What a nanobody needs at the surface of an MmcQ-like protein

Target, an MmcQ-like protein: MLTEERFCKLALGFPEAVQSGHFDVTDFRVRGKIFATLRPKDGRAVVKLSPDEQRLLMETAAGQFEPIPGSWGQRGWTRVVLDMADEASVRHAMAMGWRSVAPKTLLQAAP

Starting nanobody: DVQLQASGGGSVQAGGSLRLSCVASQNISTFNYMGWYRQVPGSQRERVALIIEPFKFYAGSVEGRFTISRDNAKNSIYLQMNNLKPEDSAVYYCRATGDDPYWGQGTQVTVSS

In silico complex, binder last:
Amino acid sequence: MLTEERFCKLALGFPEAVQSGHFDVTDFRVRGKIFATLRPKDGRAVVKLSPDEQRLLMETAAGQFEPIPGSWGQRGWTRVVLDMADEASVRHAMAMGWRSVAPKTLLQAAP
Amino acid sequence: DVQLQASGGGSVQAGGSLRLSCVASQNISTFNYMGWYRQVPGSQRERVALIIEPFKFYAGSVEGRFTISRDNAKNSIYLQMNNLKPEDSAVYYCRATGDDPYWGQGTQVTVSS
């Protein structure tokens, strides 16, 4: 079981992650790109994954992840089932999401 | 309270190798990421290498020469530094980030021509 507070703290623990959003929706971004979201009103926690990563997590962490409805889910946007999720599995999913949107130049500095 | 202990620094001639170690006081699987940073006096601390399991990232100036690795059983990360250059001379710091960032004490690396 993972709380909404733990979900937020996990997301903010990645390099250059920032919290953003409006009243009902919080998102987590690196350099402007979203890798996770939370809607506290209905407890909807989402991580951005590739379809291949989504499939892998659904197989390896059964019951913790499911696609969101519709074409967004088919593109890899994945609900975290907070009541069933463990922190290690969500941390791993967030690392994949963060990597998928982080700019290549984050660590590449010219000499 | 998390403690990180870095070691393995020293003096070496250009072209040589060093291996840095960083031991954490808790299970390193609980961190979002760990990494190595370096600082030359008068400059900002710069990122050298990160390990965000299962991914590894390197600064362009060290790619191909440095390798970061992780040993969960020993609660440690390492930085293998090959083909060292005078420009690599710095104080090297390890970092672990979970809810908060934690820094180790520095270890000096000095590369002479």

The site combines helical target residues, including R6, K9, L10, G13, R91, H92, A95, M96, W98 and R99, with loop residues such as F14, P15, E16 and L107. Numbering runs sequentially along each chain, without an antibody scheme. All structures are modelled, and every effect on binding comes from computation rather than experiment. Each round mutates the working design, the best nanobody so far, and is compared with it.

Round 1. Q: In CDR2, I52 rests against target F14, P15 and W98. What does I52V do? A: It is predicted to diminish binding sharply, and no reliable pose emerges. Valine is one carbon shorter and may fill this hydrophobic patch less well with the surrounding loop as it stands. I52 stays.

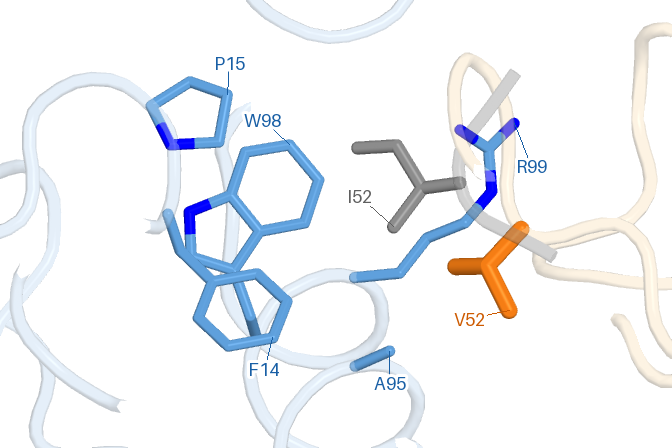
I52V beside target F14, P15 and W98, with the old side chain gray, the new one orange and target residues blue. Dashes in these pictures mark polar contacts in a single prediction; the text counts only contacts that most of the models share.

Round 2. Q: How does I52M fare against the same target residues? A: It ranks about level and is not adopted. Methionine keeps those contacts and reaches target A95, while binder Y33 loses touch with target G13. The gain and loss may cancel.

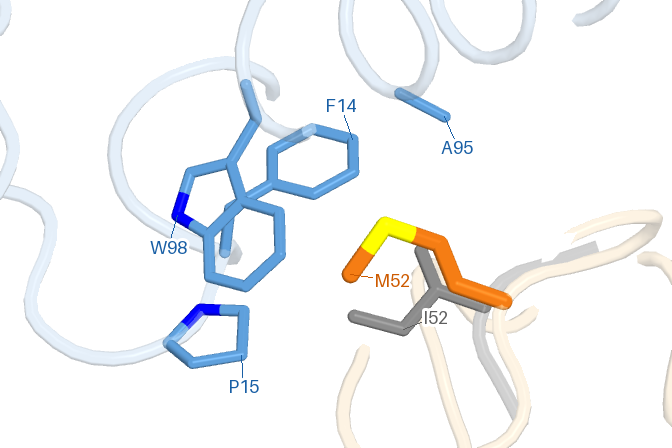
I52M with target F14, P15, A95 and W98.

Round 3. Q: In CDR2, E53 grazes target H92 and A95, F55 lies on M96 and R99, and F57 meets W98, R99 and L107. What follows from E53V, F55L and F57G together? A: The variant ranks far lower and cannot be placed with confidence. Removing two aromatic rings probably strips away much nonpolar packing, though no single mutation can be blamed.

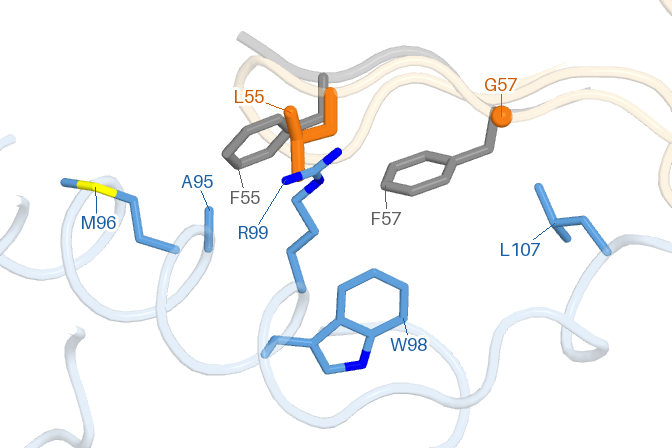
F55L and F57G, overlaid on the earlier pose, near target M96, W98, R99 and L107.

Round 4. Q: In CDR1, T30 makes a backbone hydrogen bond to target R91. N32 hydrogen-bonds to R91 and the backbone of target L10 and G13, while Y33 covers G13, F14 and P15. What about T30K, N32Y and Y33T? A: They underperform badly in silico, leaving the pose uncertain. Losing the asparagine amide, losing the ring at 33 or bringing lysine near target R91 could each contribute.

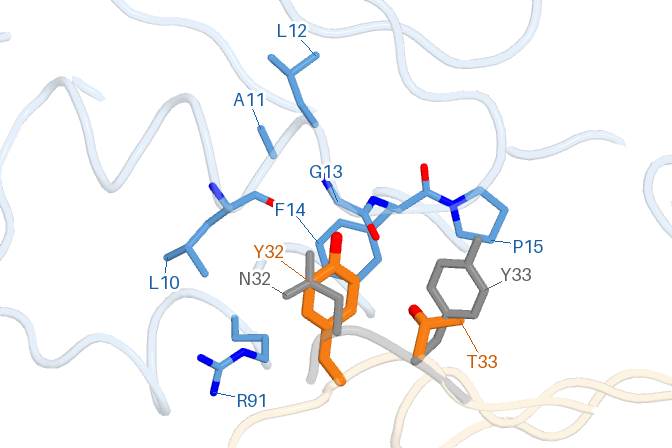
N32Y and Y33T, overlaid on the earlier pose, near target L10, G13, F14, P15 and R91.

Round 5. Q: What happens with Y33K alone, where tyrosine covers target G13, F14 and P15? A: Predicted binding falls steeply, with no dependable pose. A flexible, charged chain is probably a poor substitute for a flat ring on this largely nonpolar surface.

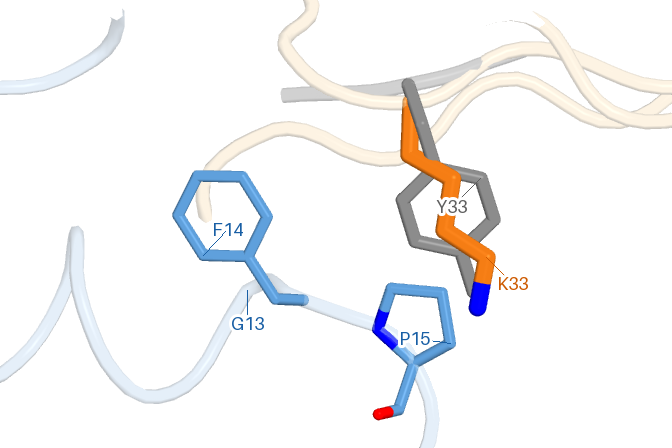
Y33K, overlaid on the earlier pose, with target G13, F14 and P15.

Round 6. Q: And Y33V, which offers that target surface a small hydrophobic side chain? A: It too ranks far lower and has no trustworthy pose. Hydrophobicity alone seems insufficient, which suggests that the breadth of the ring matters. Y33 stays.

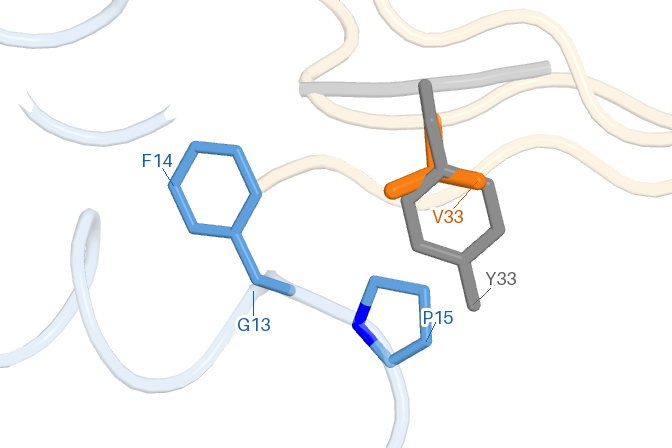
Y33V with target G13, F14 and P15.

Round 7. Q: T97 in CDR3 sits against target G13. What is the effect of T97Q? A: It is predicted to boost binding and joins the working design. Glutamine still touches only G13, so the contacts do not explain the gain. Its longer side chain may fit better over the exposed backbone of glycine.

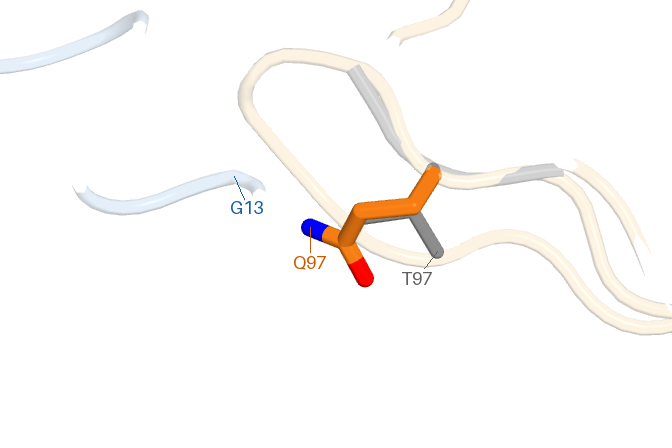
T97Q with target G13.

Round 8. Q: Next door, binder G98 only brushes target G13. How does G98Q compare? A: It underperforms by a wide margin, without a credible pose. Glycine may allow a backbone shape that CDR3 needs, or there may be no room for a side chain. G98 stays.

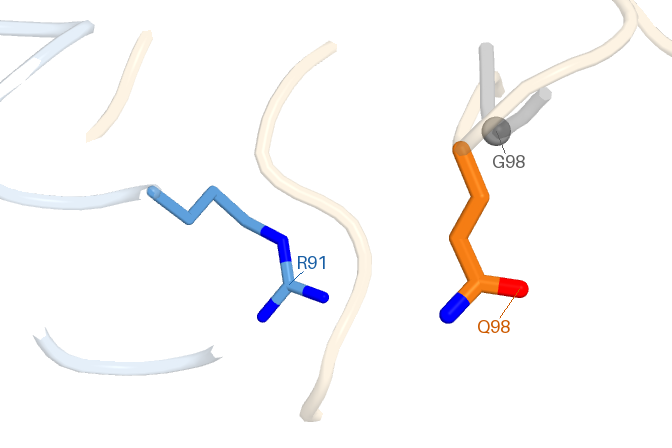
G98Q, overlaid on the earlier pose, with target R91.

Round 9. Q: Binder T30 now only grazes target R91, N32 bonds to target L10, G13 and R91, and D99 in CDR3 forms a salt bridge with target R6 and touches K9. What do T30Y, N32F and D99N do? A: The trio ranks much lower, with no settled pose. Phenylalanine cannot make asparagine's side-chain hydrogen bonds, and D99N removes the charge facing R6. Either loss could matter, as could the added bulk at 30.

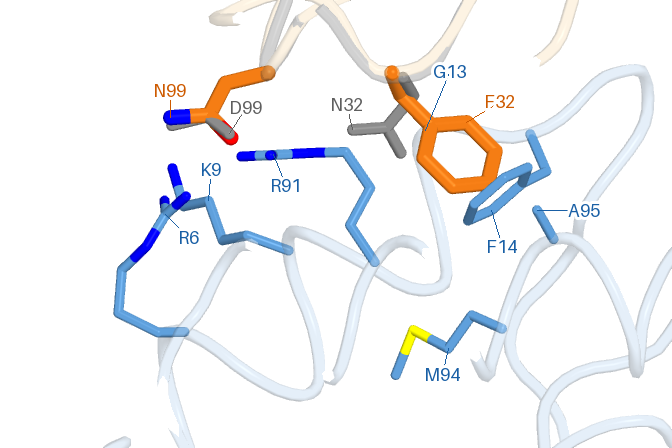
N32F and D99N, overlaid on the earlier pose, near target R6, K9, G13 and R91.

Round 10. Q: Y58 in CDR2 makes marginal contact with target L107. What comes of Y58F? A: Predicted binding is essentially unchanged, so Y58 stays. Phenylalanine skims L107 just as lightly, and binder P54 gains a contact with target H92. The hydroxyl appears to contribute little.

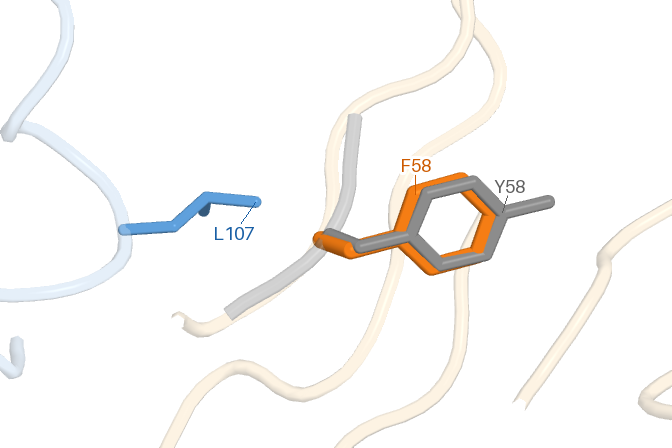
Y58F with target L107.

Round 11. Q: Binder T30 is at the edge of target R91, Y33 covers G13, F14 and P15, and F57 meets W98, R99 and L107. How do T30S, Y33D and F57Y fare? A: They are predicted to diminish binding greatly, and the pose is unresolved. Aspartate on a nonpolar patch is the likeliest cause, given rounds 5 and 6, but the two conservative mutations cannot be judged separately.

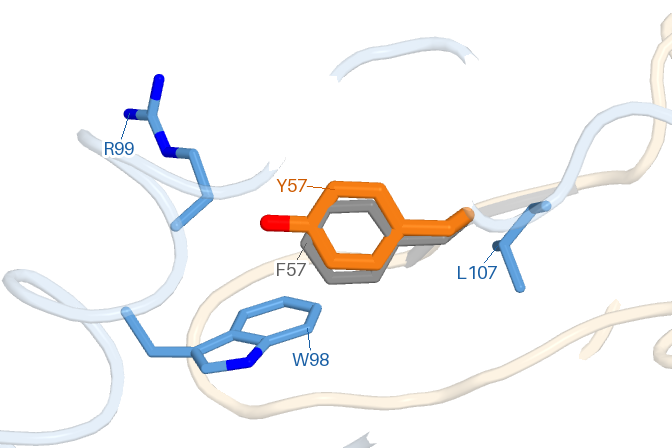
F57Y, overlaid on the earlier pose, with target W98, R99 and L107.

Round 12. Q: Binder N32 and Y33 hold the target stretch around G13, while A59 in CDR2 scarcely reaches target L107 and A109. What about N32L, Y33A and A59W? A: This set ranks far below the working design and yields no convincing pose. CDR1 loses both an amide and a ring, which may be enough, whatever the bulky tryptophan does.

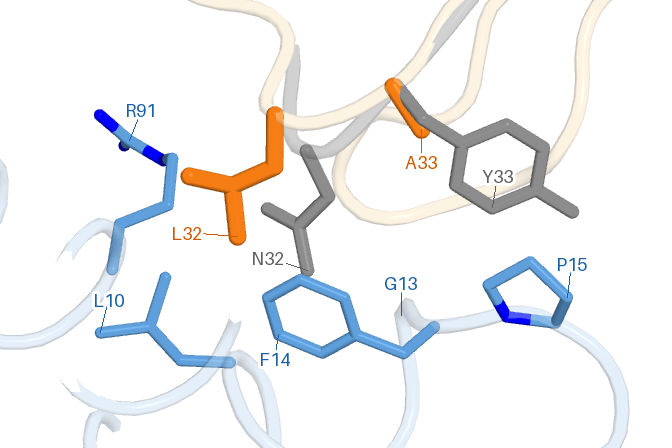
N32L and Y33A, overlaid on the earlier pose, near target L10, G13, F14, P15 and R91.

Round 13. Q: Binder F55 lies on target M96 and R99. What does F55L do by itself? A: It underperforms heavily in silico and is dropped. Leucine keeps contact with R99 but not M96. A plausible reason is that a flat aromatic face suits arginine better than a branched aliphatic chain does.

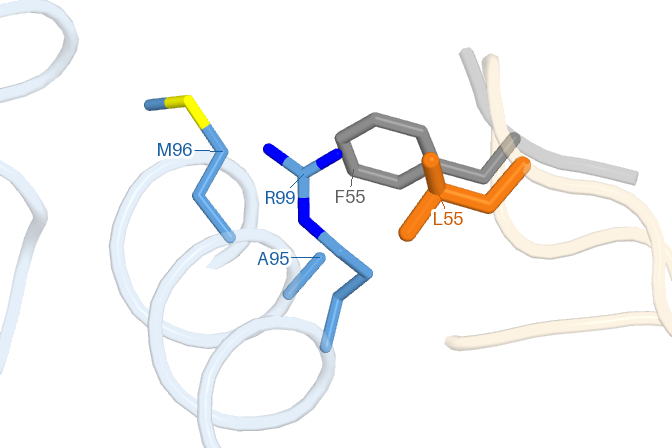
F55L with target A95, M96 and R99.

Round 14. Q: In CDR2, I52 touches target F14, P15 and W98, P54 grazes H92, and F55 meets M96 and R99. What happens with I52V, P54I and F55Y together? A: The combination ranks higher, and all three enter the working design. V52 keeps isoleucine's partners, I54 has no lasting target contact, and Y55 rests on R99 without M96. Binder E53 now hydrogen-bonds to target H92 and presses against it and A95, while binder D99 loses target K9. Replacing proline may let the loop resettle so that valine fits, unlike in round 1, but no mutation can take the credit alone.

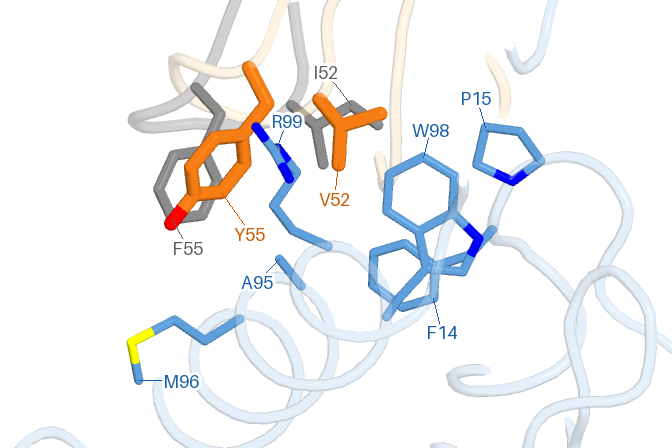
I52V and F55Y with target F14, P15, M96, W98 and R99.

Round 15. Q: Binder Y55 rests on target R99. What does Y55W change? A: The two rank about equally, and Y55 stays. Tryptophan keeps R99 and extends to target A95 and M96. An aromatic face at R99 seems to matter more than the extra reach.

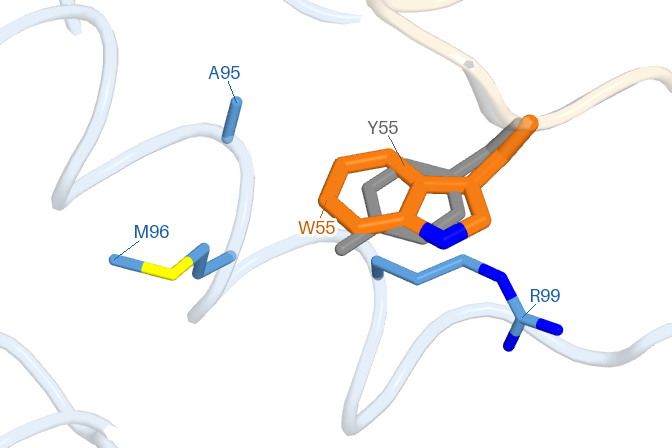
Y55W with target A95, M96 and R99.

Round 16. Q: Binder Y33 covers target G13, F14 and P15, V52 meets F14, P15 and W98, and E53 hydrogen-bonds to H92. How do Y33R, V52A and E53I fare? A: Predicted binding drops drastically, and no reliable pose remains. The ring, part of the hydrophobic filling and a hydrogen-bonding group vanish together, so their effects cannot be separated.

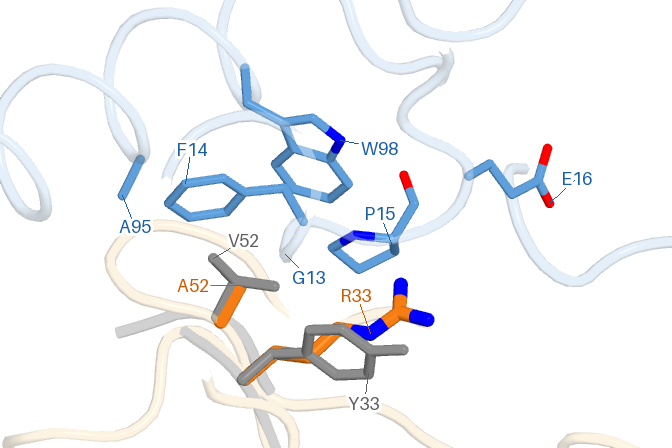
Y33R and V52A, overlaid on the earlier pose, near target G13, F14, P15 and W98.

The best design comes from round 14 and carries I52V, P54I, F55Y and T97Q. It ranks far above the start, with a confidently modelled interface.

Final nanobody: DVQLQASGGGSVQAGGSLRLSCVASQNISTFNYMGWYRQVPGSQRERVALIVEIYKFYAGSVEGRFTISRDNAKNSIYLQMNNLKPEDSAVYYCRAQGDDPYWGQGTQVTVSS

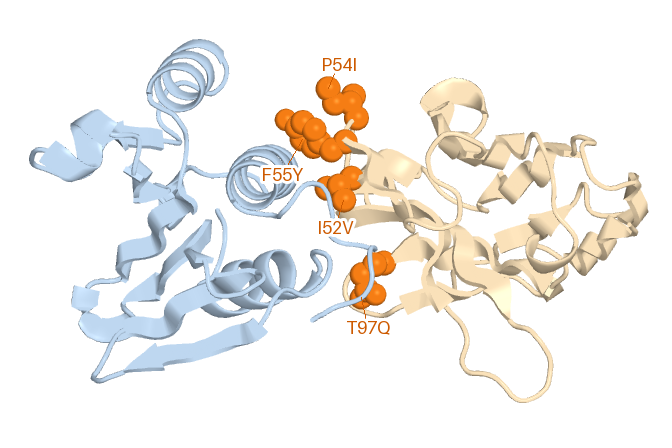
The final complex, with the target pale blue, the binder pale orange and side chains that differ from the start as orange spheres.

The predictions favor a binder that covers the target's G13, F14, P15 and W98 patch with tyrosine at 33 and a hydrophobic side chain at 52, where valine succeeds only alongside the mutations at 54 and 55. They also favor an aromatic ring at 55 against target R99, glutamine at 97 over target G13, and glycine at 98.

Other supports are less certain, because they are never mutated alone. Binder F57 spans target W98, R99 and the loop around L107. N32 bonds to the target backbone at L10 and G13, E53 bonds to H92, and D99 pairs with R6. Binder R47 pairs with target E16, L50 touches P15 and L107, and E63 bonds to Q108, all three untested.

On these predictions, avoid small or charged residues at 33, leucine at 55, glutamine at 98, and combinations that strip out the amide at 32 or the ring at 57.